Side-chain substitutions in a minibinder against a VOC family protein

The target is a VOC family protein from Alphaproteobacteria, or possibly one domain of it. Its binding site combines an exposed strand, the face of a neighbouring helix and nearby loops.

Target sequence: MGEGTHVAFRVENRAMVHAFHAAGLRAGGKDNGAPGLRPRYGASYYAAFILDPDGINVEAVCYAMEEPSASVDGDAP

Starting minibinder, 71 residues: LKRMRVVIEKDGKKVGEAEAFTLVEVIEAIILFVFAVKRKRKKSRERLRYTFYAYVEGENKPIVFEVEIRD

The predicted pose of the binder on its target:
């Protein structure tokens, strides 16, 4: 069966990504990717995935960095 | 008990509301709403965008959830 539908939630922080995952399971969805970093999509890309009852992948993502970055100019200061 | 009111917007227009008492309940309600919308649009090719604003009693800023449904 061809699936074209993608559902994405953008949330403010990592705690909300975890809350999304728990709530998705309570709503009748199936785990499709536990909360965690997805470096392929970016250094701060933190996401979880739920498979809904109809087989559609539902994602929650936040872009909050876990740690602040130092200056990008390595030898400047 | 603090109450949360969730306002649902589609393309900047209010289309619904929900009530909840915990963050998990808010997210569960949003997920169930999205499941229902997805089922109704099964034959549609339109990209749908919803924004959910969760207003918590005693707080100034809502918690914002942006949801995009696309093929």
């Amino acid at each position: 069966m061809g699936e074209g539908t993608h559902v994405a939630f953008r949330v403010e922080n990592r705690a909300m990504v975890h809350a999304f995952h728990a709530a998705g399971l309570r709503a009748g969805g199936k785990d499709n990717g536990a909360p965690g970093l997805r470096p392929r999509y970016g250094a701060s890309y933190y996401a979880a995935f739920i498979l809904d009852p109809d087989g559609i992948n539902v994602e929650a993502v936040c872009y909050a960095m876990e740690e602040p970055s130092a200056s990008v100019d390595g030898d400047a200061p | 008990l603090k109450r949360m009111r969730v306002v649902i917007e589609k393309d900047g227009k209010k289309v619904g509301e929900a009530e909840a008492f915990t963050l998990v309940e808010v997210i569960e309600a949003i997920i169930l709403f999205v499941f229902a919308v997805k089922r109704k649009r099964k034959k549609s090719r339109e990209r749908l965008r919803y924004t959910f604003y969760a207003y918590v009693e005693g707080e100034n800023k809502p918690i914002v959830f942006e949801v995009e449904i696309r093929d």

The binder's fourth strand pairs through backbone hydrogen bonds with target H6, A8 and R10. Its first helix lies across the target helix from M16 to A27, covers target V7 and F9, and reaches target D52, D54 and I56. All structures and outcomes here are computed, and none has been confirmed by experiment. Each mutant is made from, and compared with, the current lead, meaning the best design so far.

1. Binder R70, on the fourth strand, makes a backbone hydrogen bond with target H6. Would R70->Y strengthen the binder's predicted grip? Yes, the model favors it, and this mutant becomes the current lead. Y70 keeps the backbone bond and also rests against H6, while binder I31 gains contact with target F9. An aromatic ring probably offers the histidine a better surface than a flexible arginine does.

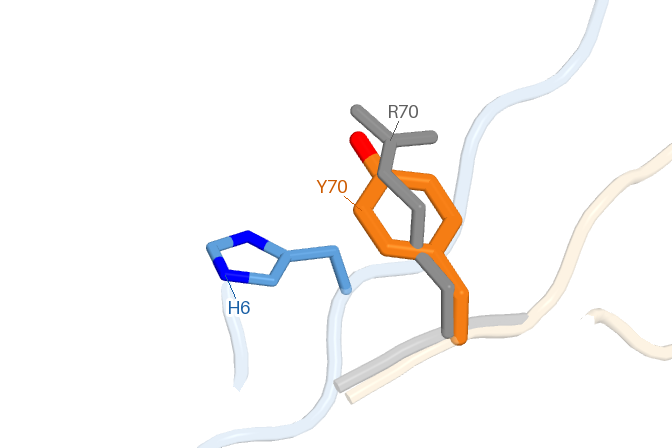
R70->Y beside target H6, with the old side chain in gray, the new one in orange and target residues in blue. Each close-up shows one of several predicted models, with close polar atoms joined by dashes; the discussion ignores those that don't recur across predictions.

2. Binder K38, on the first helix, touches target T5 and I56 and forms salt bridges with D52 and D54. In the model, does K38->R tighten or loosen the complex? Neither; the modelled complex is about as tight, and the current lead stays. Arginine keeps both salt bridges and lies against D54 and I56, so one long, positive side chain seems to stand in for the other.

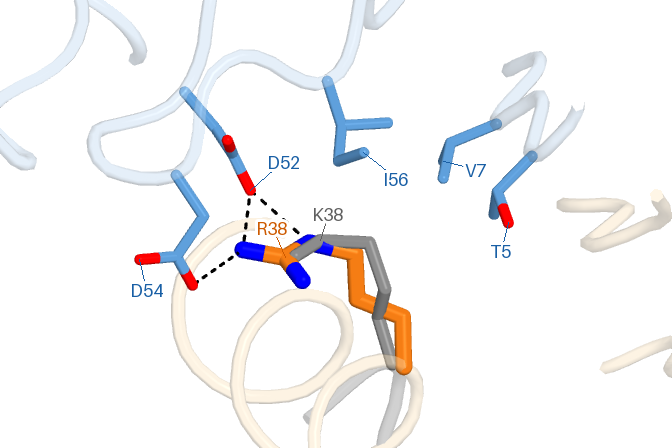
K38->R among target T5, V7, D52, D54 and I56.

3. Binder I69, on the fourth strand, sits against target V7. Can you tell whether I69->T weakens or strengthens the predicted grip? It weakens it, and the mutant is set aside. The model cannot place this binder with confidence, so there are no new contacts to read. Threonine is branched like isoleucine but smaller and more polar, which probably makes it a poorer partner for valine.

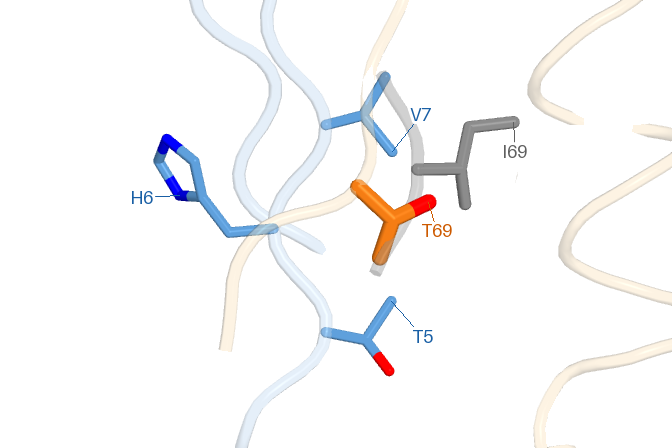
I69->T with target T5, H6 and V7.

4. Binder Y70 leans on target H6 and shares a backbone hydrogen bond with it. Would Y70->H strengthen the modelled hold on the target? No, predicted binding stays roughly where it was, and tyrosine is retained. Histidine makes both of the same contacts, suggesting that a flat ring of either kind serves here.

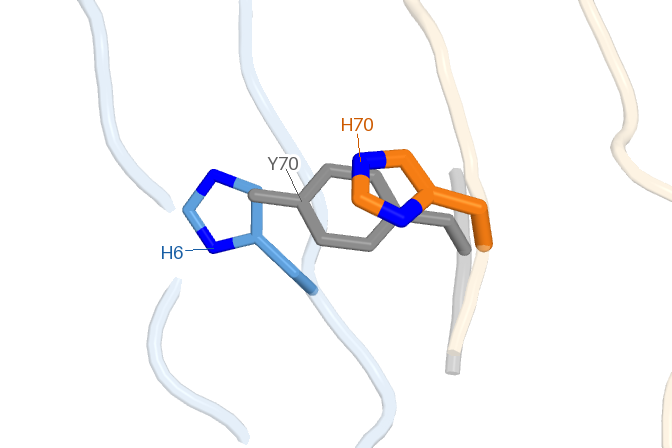
Y70->H next to target H6.

5. Binder F65, on the fourth strand, nestles against target V11 and M16. Does F65->N tighten or loosen the computed complex? It loosens it, so phenylalanine stays. No dependable bound arrangement emerges for the mutant. A small, polar amide is unlikely to cover these two nonpolar target side chains as well as an aromatic ring does.

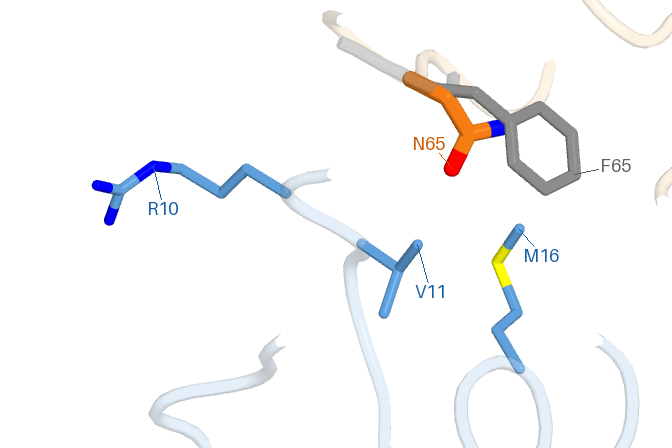
F65->N with target R10, V11 and M16.

6. In the current lead, binder L23, early in the first helix, touches target A19. Do you expect L23->F to weaken or strengthen the modelled grip? The prediction is a weaker grip, and leucine is kept. The mutant's position on the target is uncertain. Since both side chains are hydrophobic, the likely difficulty is fitting a larger, more rigid one against the target helix.

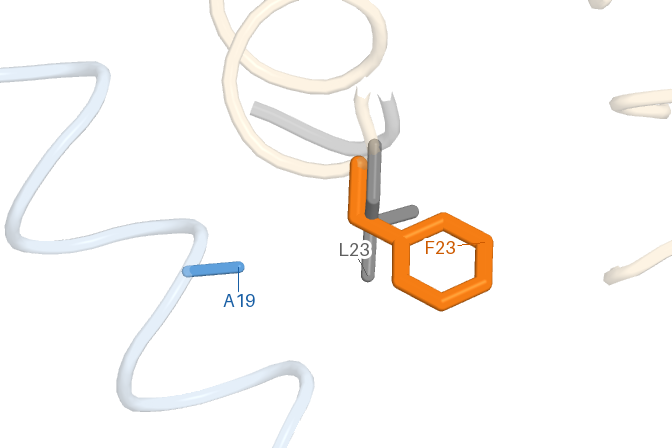
L23->F beside target A19.

7. Binder D71, the terminal residue just beyond the fourth strand, hydrogen-bonds to target T5. Would D71->H improve predicted binding? No, it stays about level, and the substitution is not carried forward. Histidine keeps a hydrogen bond to T5 and also settles against it, while binder K38 loses its salt bridge with target D54. These changes may offset each other, or both may matter little.

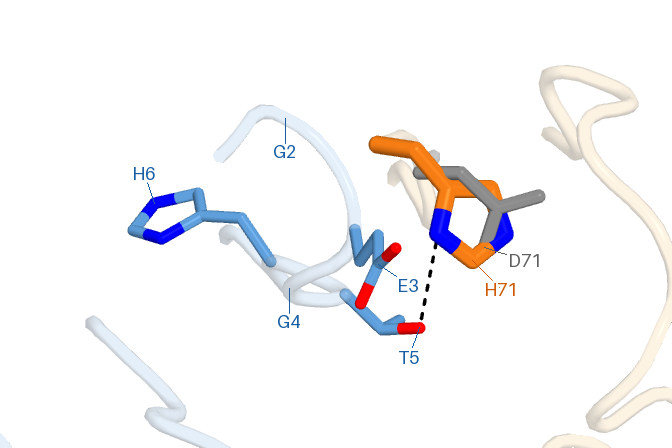
D71->H alongside target G2, E3, G4, T5 and H6.

8. Binder K38 pairs its positive charge with target D52 and D54 and touches T5 and I56. In the model, does the charge reversal K38->E tighten or loosen the complex? Neither; computed binding is much the same, and lysine remains. Glutamate only grazes target T5, V7, D52 and I56, while binder I31 picks up target A27. Losing both salt bridges without a clear penalty suggests that they contribute little on balance.

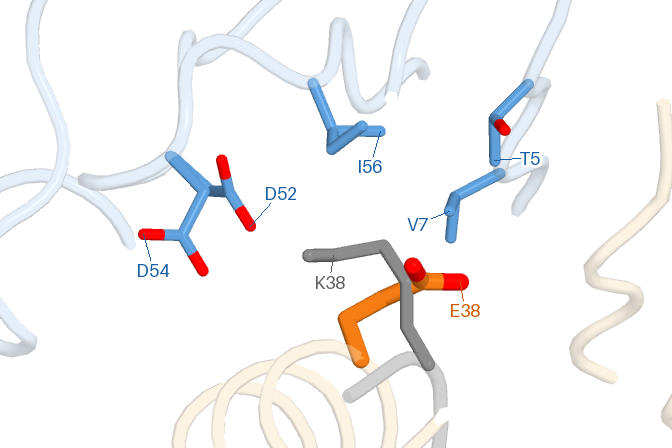
K38->E among target T5, V7, D52, D54 and I56.

9. Binder I31, midway along the first helix, contacts target F9, F20 and A23. Does I31->A weaken or strengthen the predicted grip? It weakens it greatly, and the current lead is unchanged. The model no longer settles on a reliable complex. Isoleucine spans nonpolar residues from the target's strand and helix, and alanine's lone methyl group probably leaves that space unfilled.

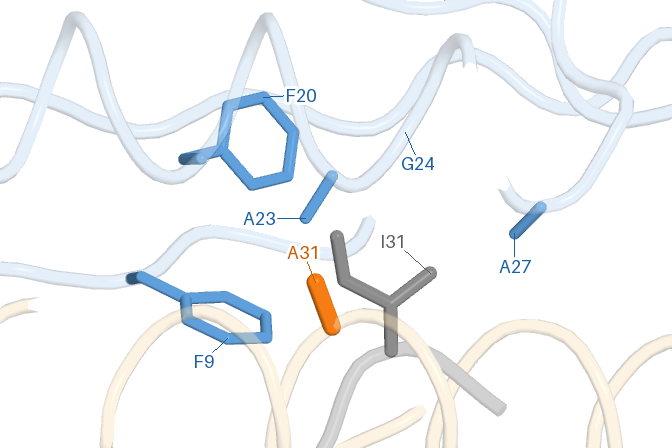
I31->A with target F9, F20, A23, G24 and A27.

10. Binder I69 has target V7 as its partner on the paired strands. Would I69->Q strengthen the computed grip? No, predicted binding weakens, so isoleucine stays. The mutant's placement is too doubtful for its contacts to be described. Both the short threonine and the longer glutamine fall behind, which points to a need for nonpolar surface against V7.

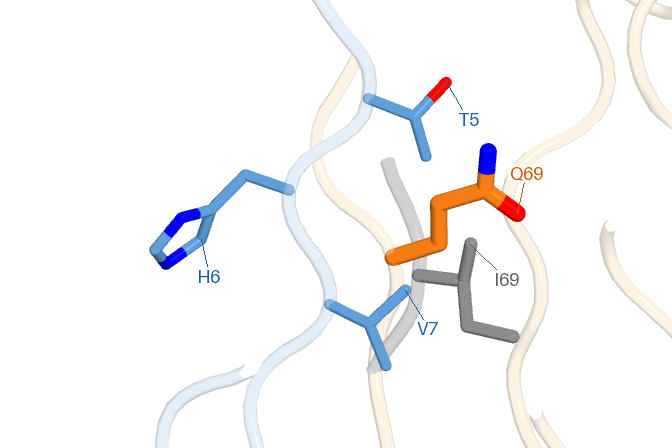
I69->Q with target T5, H6 and V7.

11. The long side chain of binder K38 reaches target T5, I56, D52 and D54. Does K38->A tighten or loosen the modelled complex? Neither; the prediction hardly moves, and the current lead stands. Alanine touches only I56. Binder F35 gains target V58 and loses P53, and binder V24 loses target A23. Again, the lysine's charge appears dispensable.

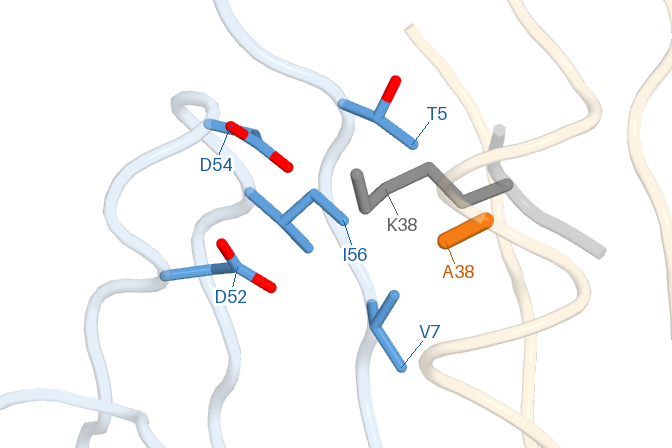
K38->A among target T5, V7, D52, D54 and I56.

12. Binder E28, on the first helix, forms a salt bridge with target R26 and touches A27. Can you judge whether E28->I weakens or strengthens the modelled grip? It weakens it, and glutamate is retained. The prediction gives no trustworthy picture of the new interface. Isoleucine cannot pair with the arginine's charge, so the loss of this particular salt bridge is a plausible cause.

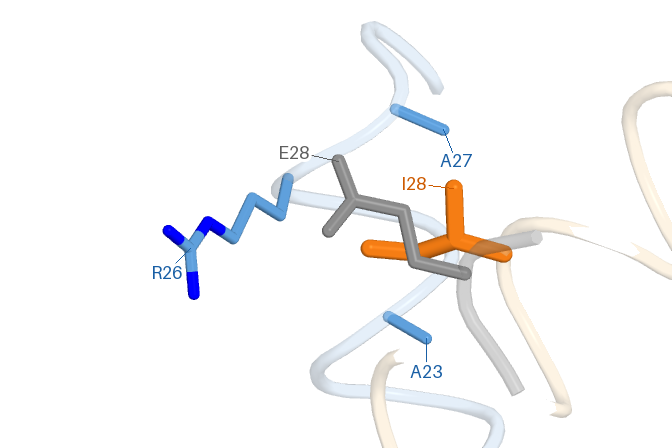
E28->I with target A23, R26 and A27.

13. Binder I30, on the first helix, lies against target F9. Would I30->A strengthen the binder's predicted hold? Yes, by a large margin, and this mutant becomes the current lead, carrying Y70 with it. Alanine still touches F9, while binder F65 now reaches F9 too and binder V24 gains target A22. The isoleucine may have crowded the interface, with a smaller residue letting the surrounding side chains seat more closely.

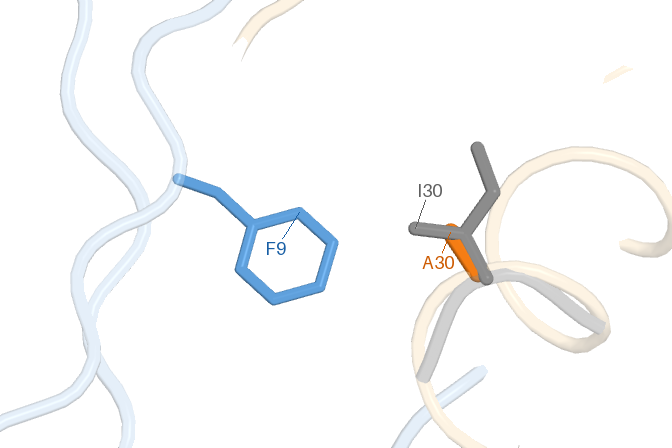
I30->A beside target F9.

14. Binder E68, on the fourth strand, shares a backbone hydrogen bond with target A8. In the model, does E68->D tighten or loosen the complex? Neither; modelled binding is about the same, and E68 stays. The backbone bond persists, and binder D68 and E66 both form salt bridges with target R10. However, binder R49 now sits near the like charge of R10, and binder K38 loses target T5, which may cancel any benefit.

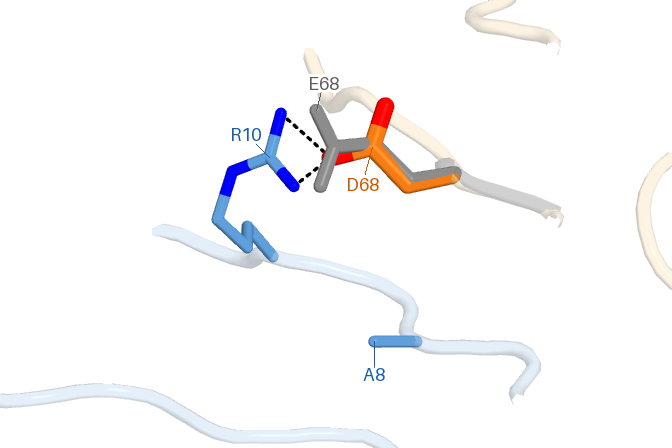
E68->D with target A8 and R10.

15. With A30 in place, binder L23 touches both target M16 and A19. Does L23->F weaken or strengthen the predicted grip in this setting? It weakens it sharply, and leucine remains. Phenylalanine reaches the same two residues, but binder V24 loses target A22 and binder E28 loses target A23. The ring probably props the helices apart, which would also fit its earlier result.

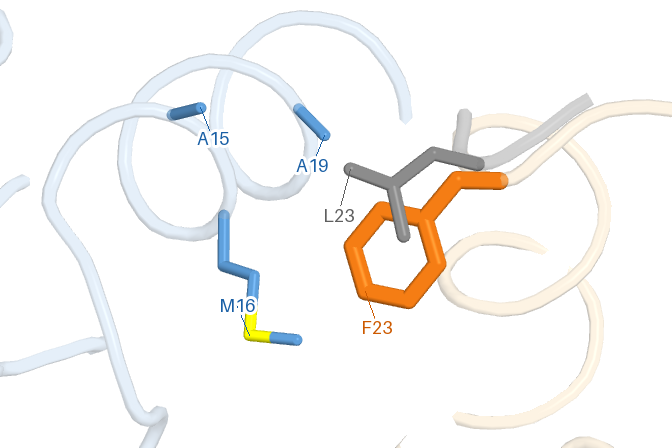
L23->F with target A15, M16 and A19.

16. Binder E66, on the fourth strand, makes a backbone hydrogen bond with target R10. Would E66->R strengthen the modelled grip? No, expected binding stays roughly where it was, and the substitution is left behind. The backbone bond survives, while binder K38 loses contact with target T5. Because this pairing runs through the main chain, the side chain's charge probably matters little.

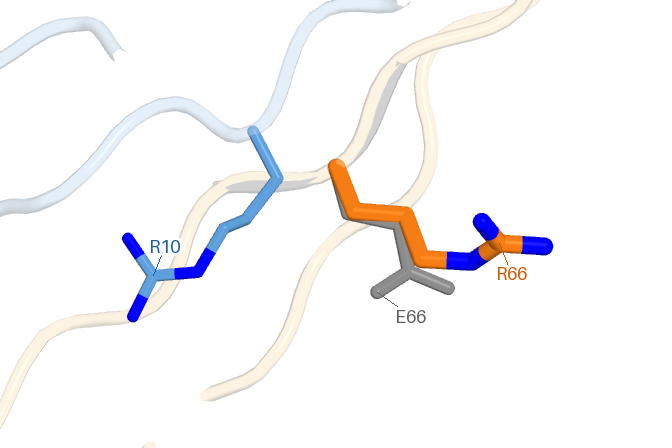
E66->R next to target R10.

17. Binder V67, on the fourth strand, rests on target F9. Does V67->Y tighten or loosen the computed complex? It loosens it considerably, so valine is kept. Tyrosine touches target V7 as well as F9, and the contacts alone do not explain the loss. Its bulk or its polar hydroxyl may be hard to accommodate in this nonpolar space.

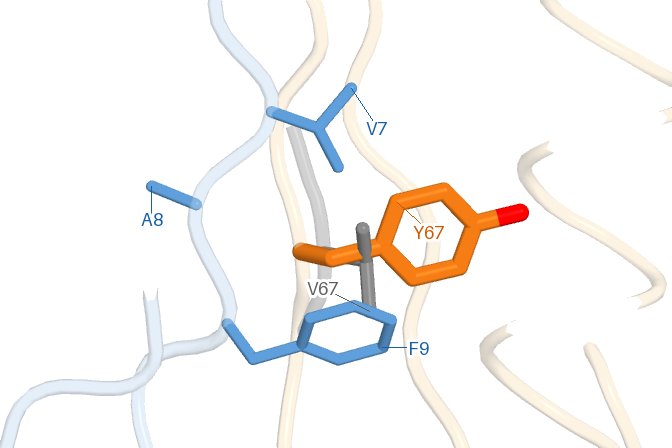
V67->Y with target V7, A8 and F9.

18. In the current lead, binder Y70 still lies against target H6 and bonds to its backbone. Would you expect Y70->H to weaken or strengthen the grip now that A30 is present? Neither; the predicted grip is essentially unchanged, and tyrosine stays. Histidine preserves both contacts, while binder K38 trades target T5 for V7 and loses its salt bridge with D54. The two rings again seem interchangeable.

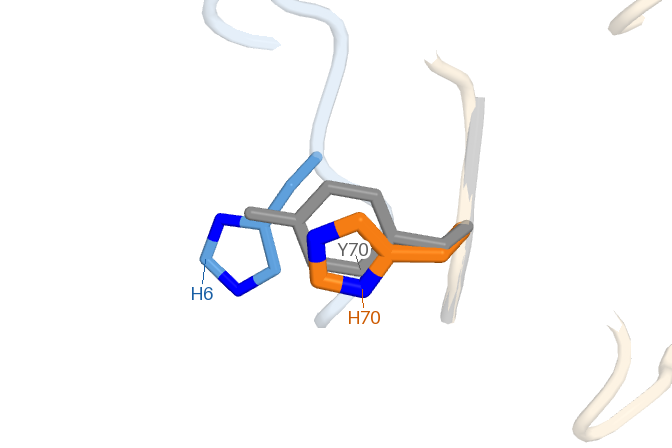
Y70->H beside target H6.

19. Binder K38 contacts target T5 and I56 and forms salt bridges with D52 and D54. Would K38->L strengthen the binder's modelled grip? Yes, predicted binding strengthens, and this mutant becomes the current lead. Leucine fits against target V7, D52 and I56. The lysine's salt bridges disappear, as does one between binder R39 and target D54. Since arginine, glutamate and alanine each made little difference, the gain probably comes from covering V7 and I56 with a sizeable nonpolar side chain, although those three were tested before A30 was introduced.

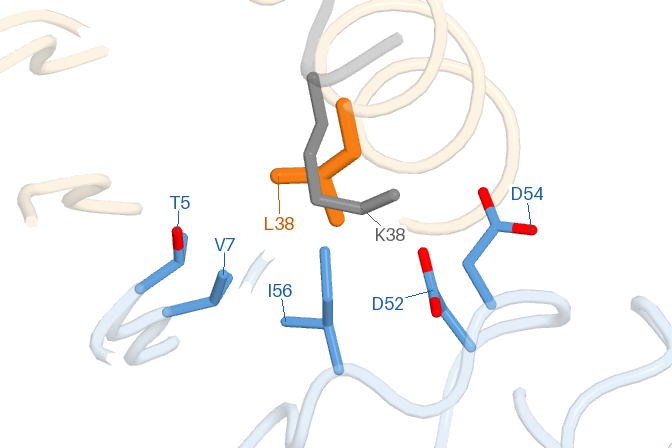
K38->L among target T5, V7, D52, D54 and I56.

The best design overall carries I30->A/K38->L/R70->Y. Its predicted binding is far better than that of the starting design, and its interface is modelled with confidence.

Final sequence: LKRMRVVIEKDGKKVGEAEAFTLVEVIEAAILFVFAVLRKRKKSRERLRYTFYAYVEGENKPIVFEVEIYD

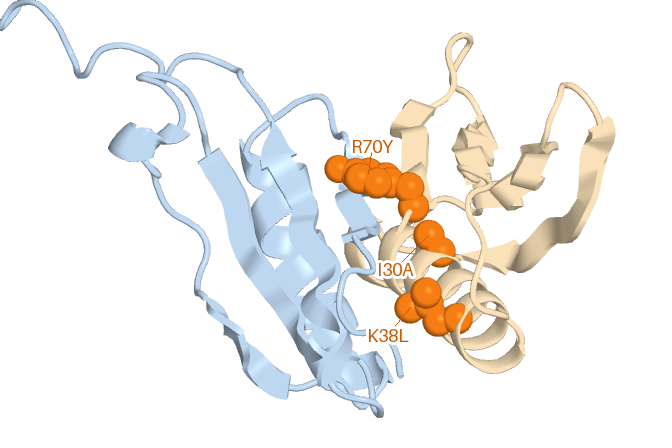
The whole final complex, with the target in pale blue, the binder in pale orange and the side chains of I30->A/K38->L/R70->Y as orange spheres.

Against this target, the predictions favor a closely fitted nonpolar core around target V7, F9, M16 and F20. On the binder's helix, I31 spans target F9, F20 and A23, with I27, V34 and F35 adding contacts that no mutant tests. The model prefers a small residue such as alanine at binder position 30, and leucine at positions 23 and 38. Glutamate at binder position 28, facing target R26, also appears worth keeping.

On the binder's strand, the predictions favor backbone pairing from positions 66, 68 and 70 to target R10, A8 and H6, with the alternating residues F65, V67 and I69 supplying hydrophobic side chains. Position 70 does best with a ring, either tyrosine or histidine, against target H6. Binder positions 66, 68 and 71 tolerate the substitutions tried.

The predictions disfavor polar residues at binder positions 65 and 69, trimming I31 to alanine, replacing E28 with isoleucine, and placing bulky aromatic rings at positions 23 and 67. Salt bridges to target R10, D52 or D54 bring no clear computed gain, so at this site the size and fit of nonpolar side chains appear to count for more than additional charge pairs.